# Nanobody variants against a Bacteroidales mRNA interferase

Target, an mRNA interferase from Bacteroidales: MKRFTIYQVSLDPVTGAEMNKTRPCLIVSPDEMNRKLKTVQIVPLTSQFRDLPIRIKIKANPLSGLTNDSYAALDQLKTVDKKRLGNRIGNVSDLEAQIVCDTLLEMYQY

Starting nanobody (numbered sequentially, not by an antibody scheme): EVQLVESGGGVVQPGGSLRLSCAASGFTFSSRTMYWYRQAAGIERELIAAITPDGLGQYVDSVKGRFTISRDNSENTMYLQMNSLRAEDTGLYYCARRSLNLRSRPWSAESLYSWGQGTLVTVSS

Folding the sequences together gives this model.
Amino acid sequence: MKRFTIYQVSLDPVTGAEMNKTRPCLIVSPDEMNRKLKTVQIVPLTSQFRDLPIRIKIKANPLSGLTNDSYAALDQLKTVDKKRLGNRIGNVSDLEAQIVCDTLLEMYQY
Amino acid sequence: EVQLVESGGGVVQPGGSLRLSCAASGFTFSSRTMYWYRQAAGIERELIAAITPDGLGQYVDSVKGRFTISRDNSENTMYLQMNSLRAEDTGLYYCARRSLNLRSRPWSAESLYSWGQGTLVTVSS
């Protein structure tokens, strides 16, 4: 599992406002963590637009493998077991990855 | 108050070159990733390049090899060197800063960006 790769991920069971179902998710954890641990950190994608600064647009194109423009929901960052990962869908672009990481850093700035 | 002022736009023939500048103030420029966007008529703004605080540039495929982003942190200025210009490069060019402001009103995707006024680039024969 490589950082900035999009996978189908089974998110159920969930509670409350947590995003659910099997859906595209972006791996955001560093490759060293992904290699060493049984878990990965992911951000779910949704095609539903919400005008929030922590929702980052990911374009539908051959690189991403998405059929619809989607939004990485950084507010739904989650750790999942690698067994939850299904098929690889694609990658985000370098610019999209930069925006995701810049936003994650600002979310956690002390 | 954050201010971003773009300059260096103009009219050039296809194959020509232009150098855009973005003068920044009101924030710690040297600690921020900075961005260039462009907007053609009737189209939404398109991110075209980014530069990290330490000078690593990244680009969309349509400009790779033709455009070079750079910065001078001592002068609080970012640059875009545009070579081998094409008609499709015509548009209004903006520099941008992103900052998640938890106290922003409204708390929206728009509040994440600070924009300049833009500088117009026209590529025509």

All structures and binding effects below were computed by modelling the interface, and none was measured.

## CDR2 and the target helix

L56R replaced the binder's Leu56, a CDR2 residue with no consistent target contact. The variant was expected to bind about as tightly as the starting design, which remained the parent sequence. Arg56 only grazed target Gln98, apparently too lightly to matter.

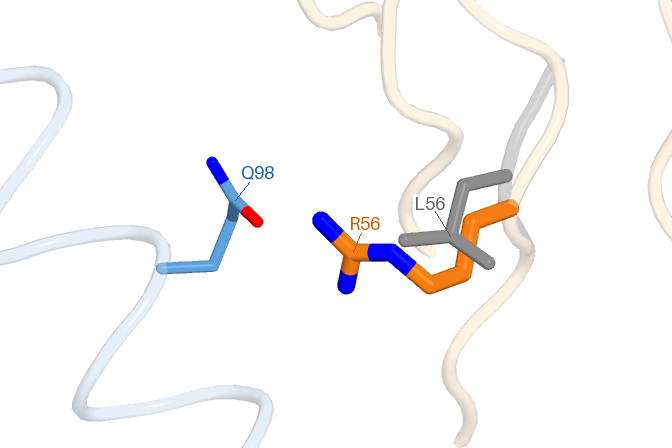
L56R beside target Gln98, with the old side chain in gray, the new one in orange and the target residue in blue. Throughout, dashed lines are the polar contacts of just the one model drawn; only those that persist from model to model count as bonds in the text.

Q58V changed a CDR2 glutamine that lay against target Asp94 and Leu95. The variant ranked higher for predicted binding and became the parent sequence. Val58 kept both contacts, and binder Lys64 gained a salt bridge to target Asp94. A compact nonpolar side chain probably suited Leu95 better than a polar amide did.

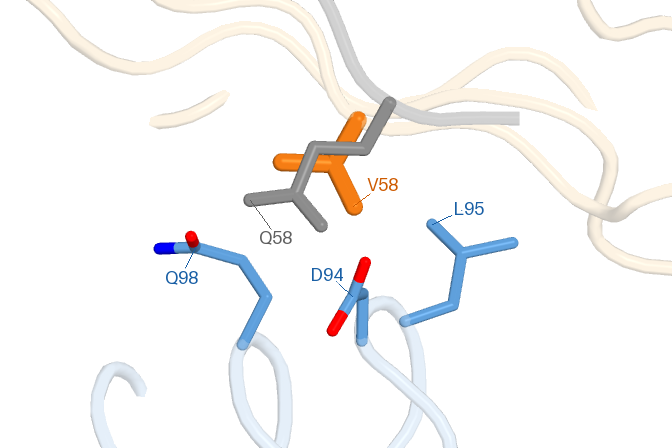
Q58V with target Asp94, Leu95 and Gln98.

## The base of CDR3

R98K altered binder Arg98, which hydrogen-bonded to target Thr103. The change was predicted to be strongly unfavorable for binding and was dropped. The complex could no longer be modelled reliably. Since lysine kept the positive charge, arginine's reach or its multiple hydrogen-bond donors probably mattered.

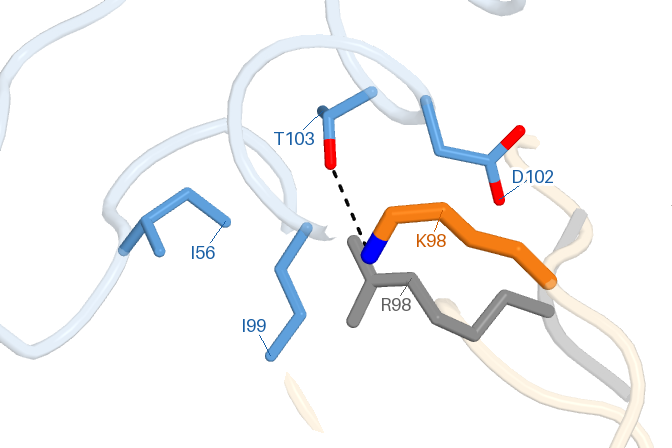
R98K with target Ile56, Ile99, Asp102 and Thr103.

R98G removed the same side chain, the partner of target Thr103, altogether. The variant lost much of its predicted affinity and was set aside. Again no dependable binding geometry emerged, consistent with a specific need for arginine.

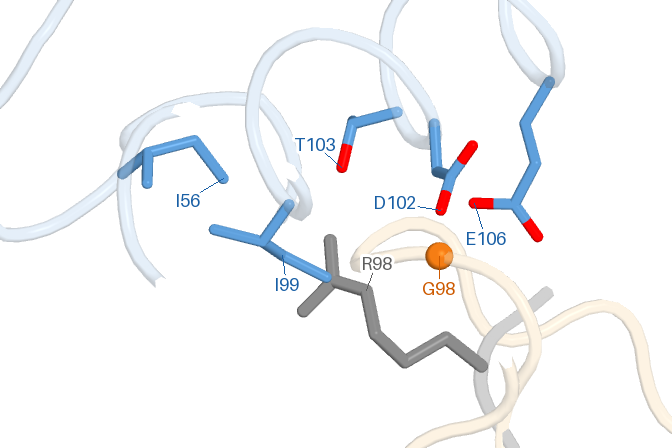
R98G with target Ile56, Ile99, Asp102, Thr103 and Glu106.

## The start of the target helix

V58A shortened the binder's valine beside target Asp94 and Leu95. The variant was expected to bind about as tightly as the parent sequence, so Val58 stayed. Ala58 touched both residues and target Gln98, while binder Arg98 gained a salt bridge to target Asp102. Binder Thr33 lost its hydrogen bond to Asp102, and the Lys64 salt bridge disappeared, suggesting that this bridge was not essential.

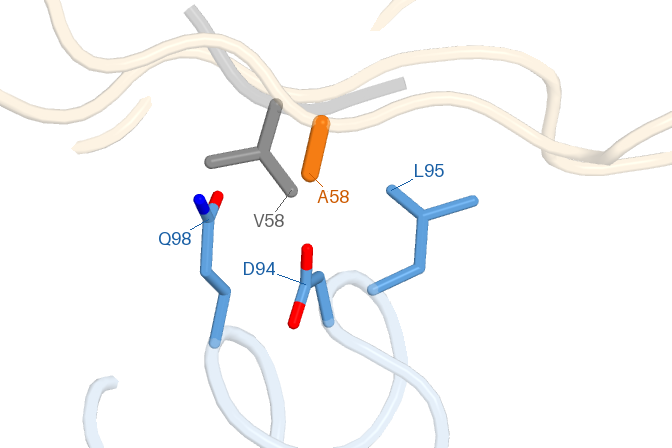
V58A with target Asp94, Leu95 and Gln98.

## CDR3 and the target loop

L112D put a carboxylate in place of binder Leu112, which rested on target Pro53. Benchmarked against the parent sequence, it ranked lower for predicted binding and was not kept. Asp112 still met Pro53, binder Arg98 gained a hydrogen bond to that proline's backbone, and binder Thr33 reached target Gln98. However, binder Leu100 lost contact with target Ile54 and Met107, and the Lys64 bridge was absent. A negative charge may have been poorly tolerated near the loop carrying target Asp51.

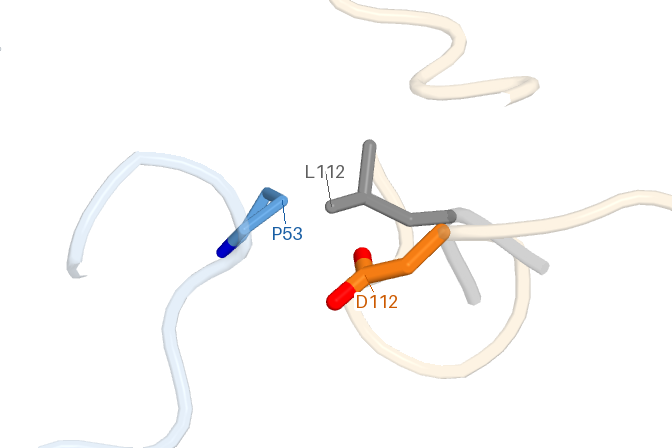
L112D with target Pro53.

A109L enlarged binder Ala109, whose backbone hydrogen-bonded to target Asp51. The change was computed to be unfavorable for binding, and alanine stayed. Leu109 leaned on Asp51 without the hydrogen bond, and binder Leu100 lost target Met107. The added bulk probably disturbed the close approach of the two loops.

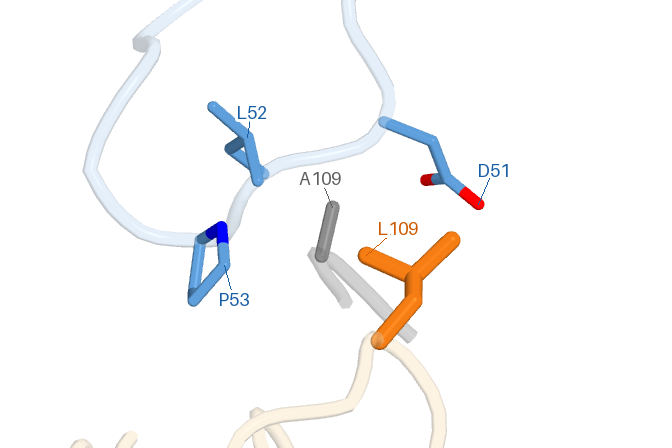
A109L with target Asp51, Leu52 and Pro53.

L100Q replaced binder Leu100, which nestled among target Pro53, Ile54, Glu106 and Met107 and made a backbone hydrogen bond to Glu106. The variant lost predicted affinity and was dropped. Gln100 left that site and merely brushed target Gln109, while binder Leu102 took up contacts with Pro53 and Met107. Binder Arg98 gained a salt bridge to target Glu106, but binder Thr33 lost target Asp102. The largely nonpolar patch appeared to prefer a hydrophobic occupant.

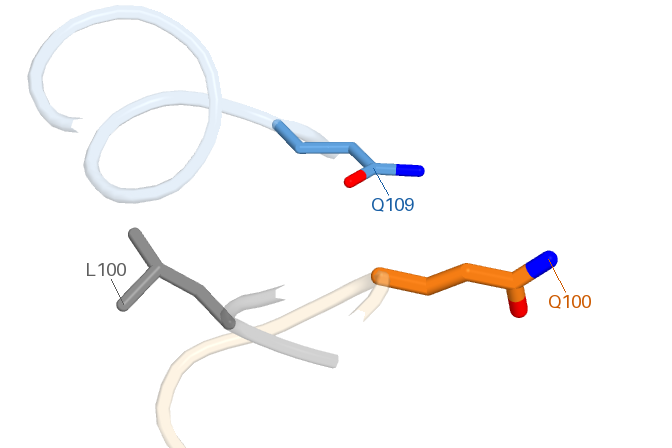
L100Q with target Gln109, the old binder superimposed on the new pose.

## Around target Leu95 and Gln98

Y59M exchanged a CDR2 tyrosine that only skimmed target Leu95. Binding was expected to be about as tight as before, and the parent sequence stood. Met59 was equally peripheral, and the Lys64 salt bridge vanished without evident cost.

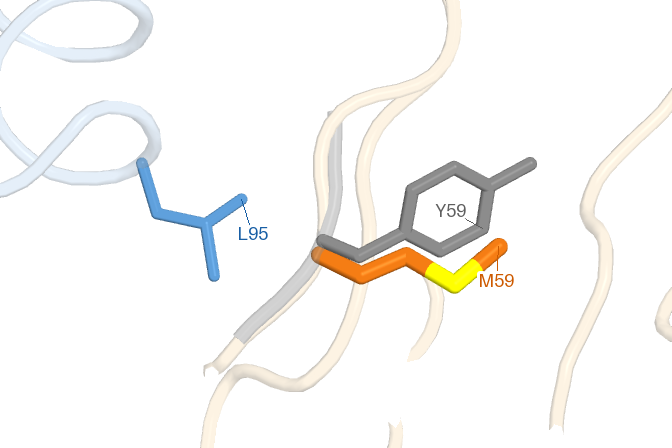
Y59M with target Leu95.

A50I added bulk at CDR2 Ala50, which lightly touched target Leu95 and Gln98. It ranked below the parent sequence for predicted binding and was discarded. Ile50 made fuller contact with both residues, binder Val60 reached Leu95, and the Lys64 bridge was lost. These contacts did not clearly explain the decline, though crowding was possible.

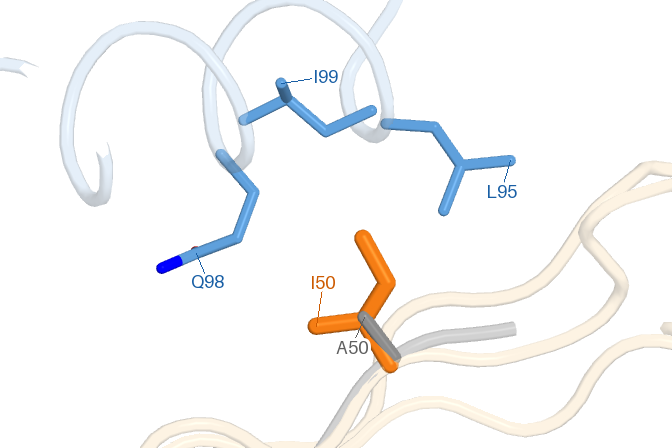
A50I with target Leu95, Gln98 and Ile99.

L56R was then made in the parent sequence carrying Val58, where binder Leu56 still lacked a stable target contact. It was predicted to be favorable for binding and was carried forward. Arg56 now hydrogen-bonded to target Gln98. Replacing the nearby binder Gln58 may have let the arginine approach more closely, which would explain why the same change had been neutral earlier.

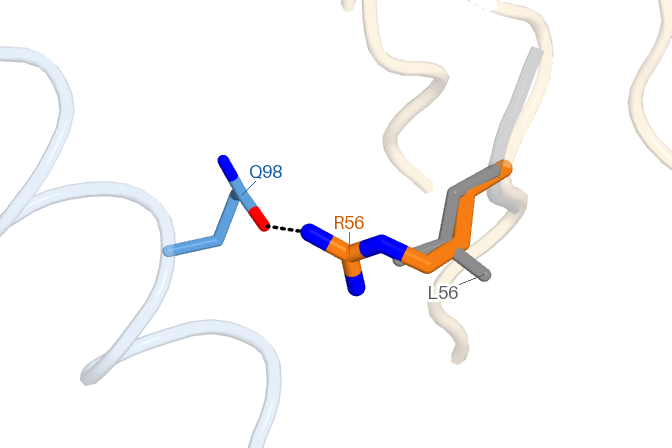
L56R with target Gln98.

## CDR3 and CDR1 side chains

S108L changed CDR3 Ser108, at the fringe of target Asp51, Leu52 and Pro53. The variant roughly kept its predicted affinity and was not adopted. Leu108 settled against Asp51, a charged partner that probably offered little to a nonpolar side chain.

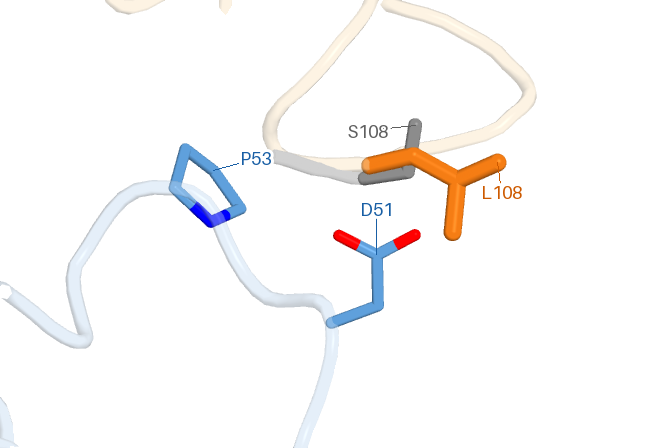
S108L with target Asp51 and Pro53.

Y35L replaced CDR1 Tyr35, which lay on target Ile99 and hydrogen-bonded to target Asp102. The variant was expected to bind about as tightly as the parent sequence, so tyrosine stayed. Leu35 scarcely reached Ile99, and binder Thr33 no longer packed against Asp102. New contacts from binder Arg98 to Ile99 and from binder Val60 to target Leu95 may have compensated.

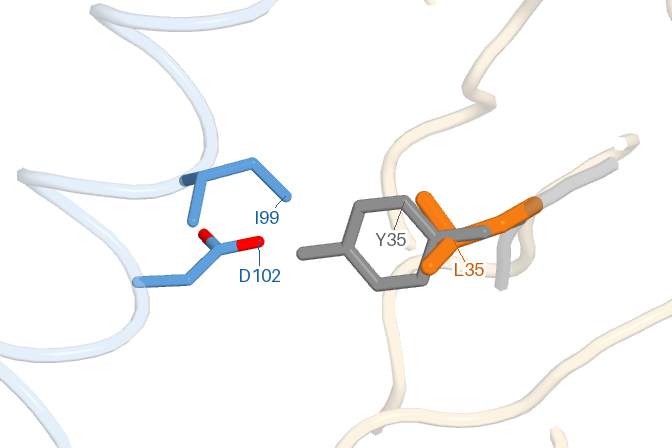
Y35L with target Ile99 and Asp102.

S108N placed an amide at binder Ser108, which loosely bordered target Asp51, Leu52 and Pro53. It ranked about level with the parent sequence for predicted binding, and serine remained. Like leucine, Asn108 rested on Asp51, suggesting that extra contact here counted for little regardless of polarity.

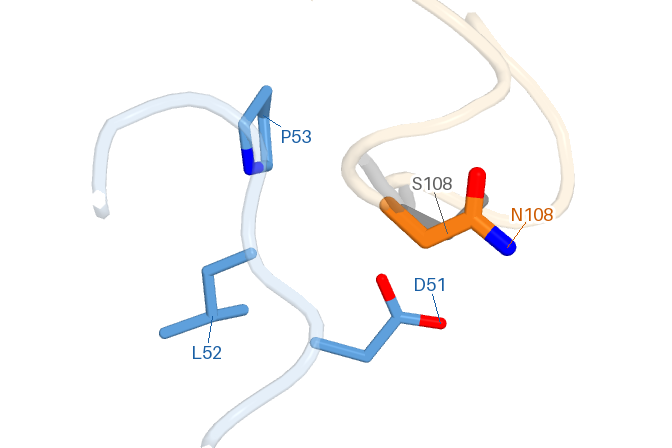
S108N with target Asp51, Leu52 and Pro53.

## Contacts at target Leu95 and Pro53

V58W introduced an indole ring where binder Val58 met target Asp94 and Leu95. The change was computed to be highly unfavorable for binding and was rejected. No trustworthy placement of the binder was obtained. Given that valine and alanine both fitted, tryptophan was probably too large.

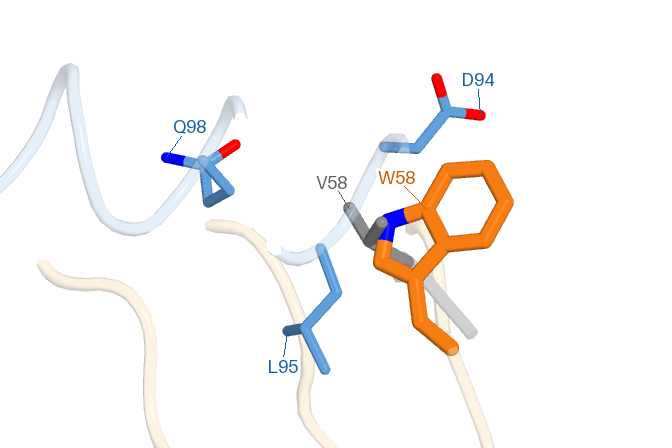
V58W with target Asp94, Leu95 and Gln98.

L112S put a small, neutral side chain where CDR3 Leu112 rested on target Pro53. The variant gained predicted affinity and became the parent sequence. Ser112 hardly touched Pro53, but binder Arg98 gained a hydrogen bond to its backbone and a contact with target Ile99, while binder Thr33 lost its packing against target Asp102. Serine may have made room for Arg98. The aspartate variant had gained the same hydrogen bond yet ranked lower, so avoiding a negative charge probably mattered too.

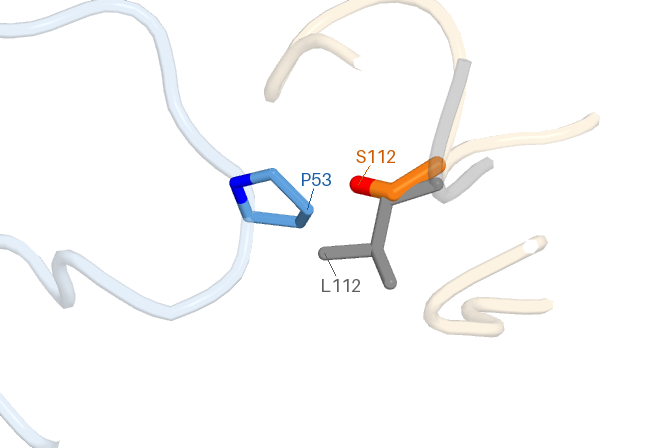
L112S with target Pro53.

## The whole interface

The best design overall was L56R+Q58V+L112S. It ranked far above the starting design for predicted binding, and its interface was modelled with confidence.

Final sequence: EVQLVESGGGVVQPGGSLRLSCAASGFTFSSRTMYWYRQAAGIERELIAAITPDGRGVYVDSVKGRFTISRDNSENTMYLQMNSLRAEDTGLYYCARRSLNLRSRPWSAESSYSWGQGTLVTVSS

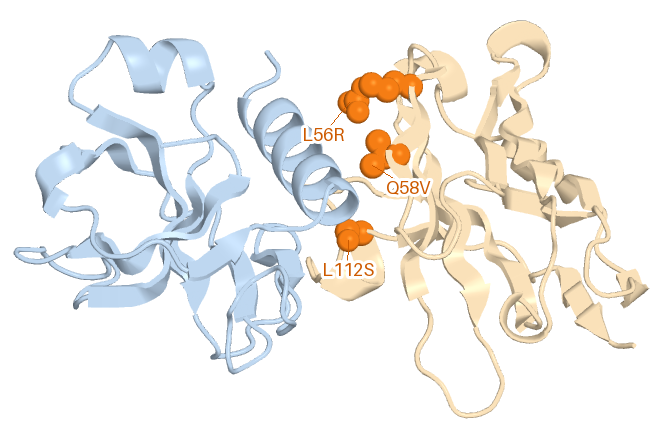
The final complex, with the target in pale blue, the binder in pale orange and the side chains changed from the start as orange spheres.

The predictions favored a binder that spanned the target's Asp51–Ile54 loop and its helical face from Asp94 to Met107. CDR3 carried the center, with arginine at 98 to hydrogen-bond to target Thr103 and the Pro53 backbone, a hydrophobic leucine at 100 for the Pro53, Ile54 and Met107 patch, and a small alanine at 109 for the backbone bond to Asp51. Small, uncharged serine did best at 112. In CDR2, they favored alanine at 50, a compact nonpolar residue at 58 and, alongside Val58, arginine at 56 to reach target Gln98.

Binder Arg32, Thr33, Leu47, Ser99 and Trp107 also contacted the target but were never varied, while positions 35, 59 and 108 tolerated the changes tried. The predictions argued against replacing binder Arg98, even with lysine, and against a polar residue at 100, a negative charge at 112, or added bulk at 50, 58 and 109.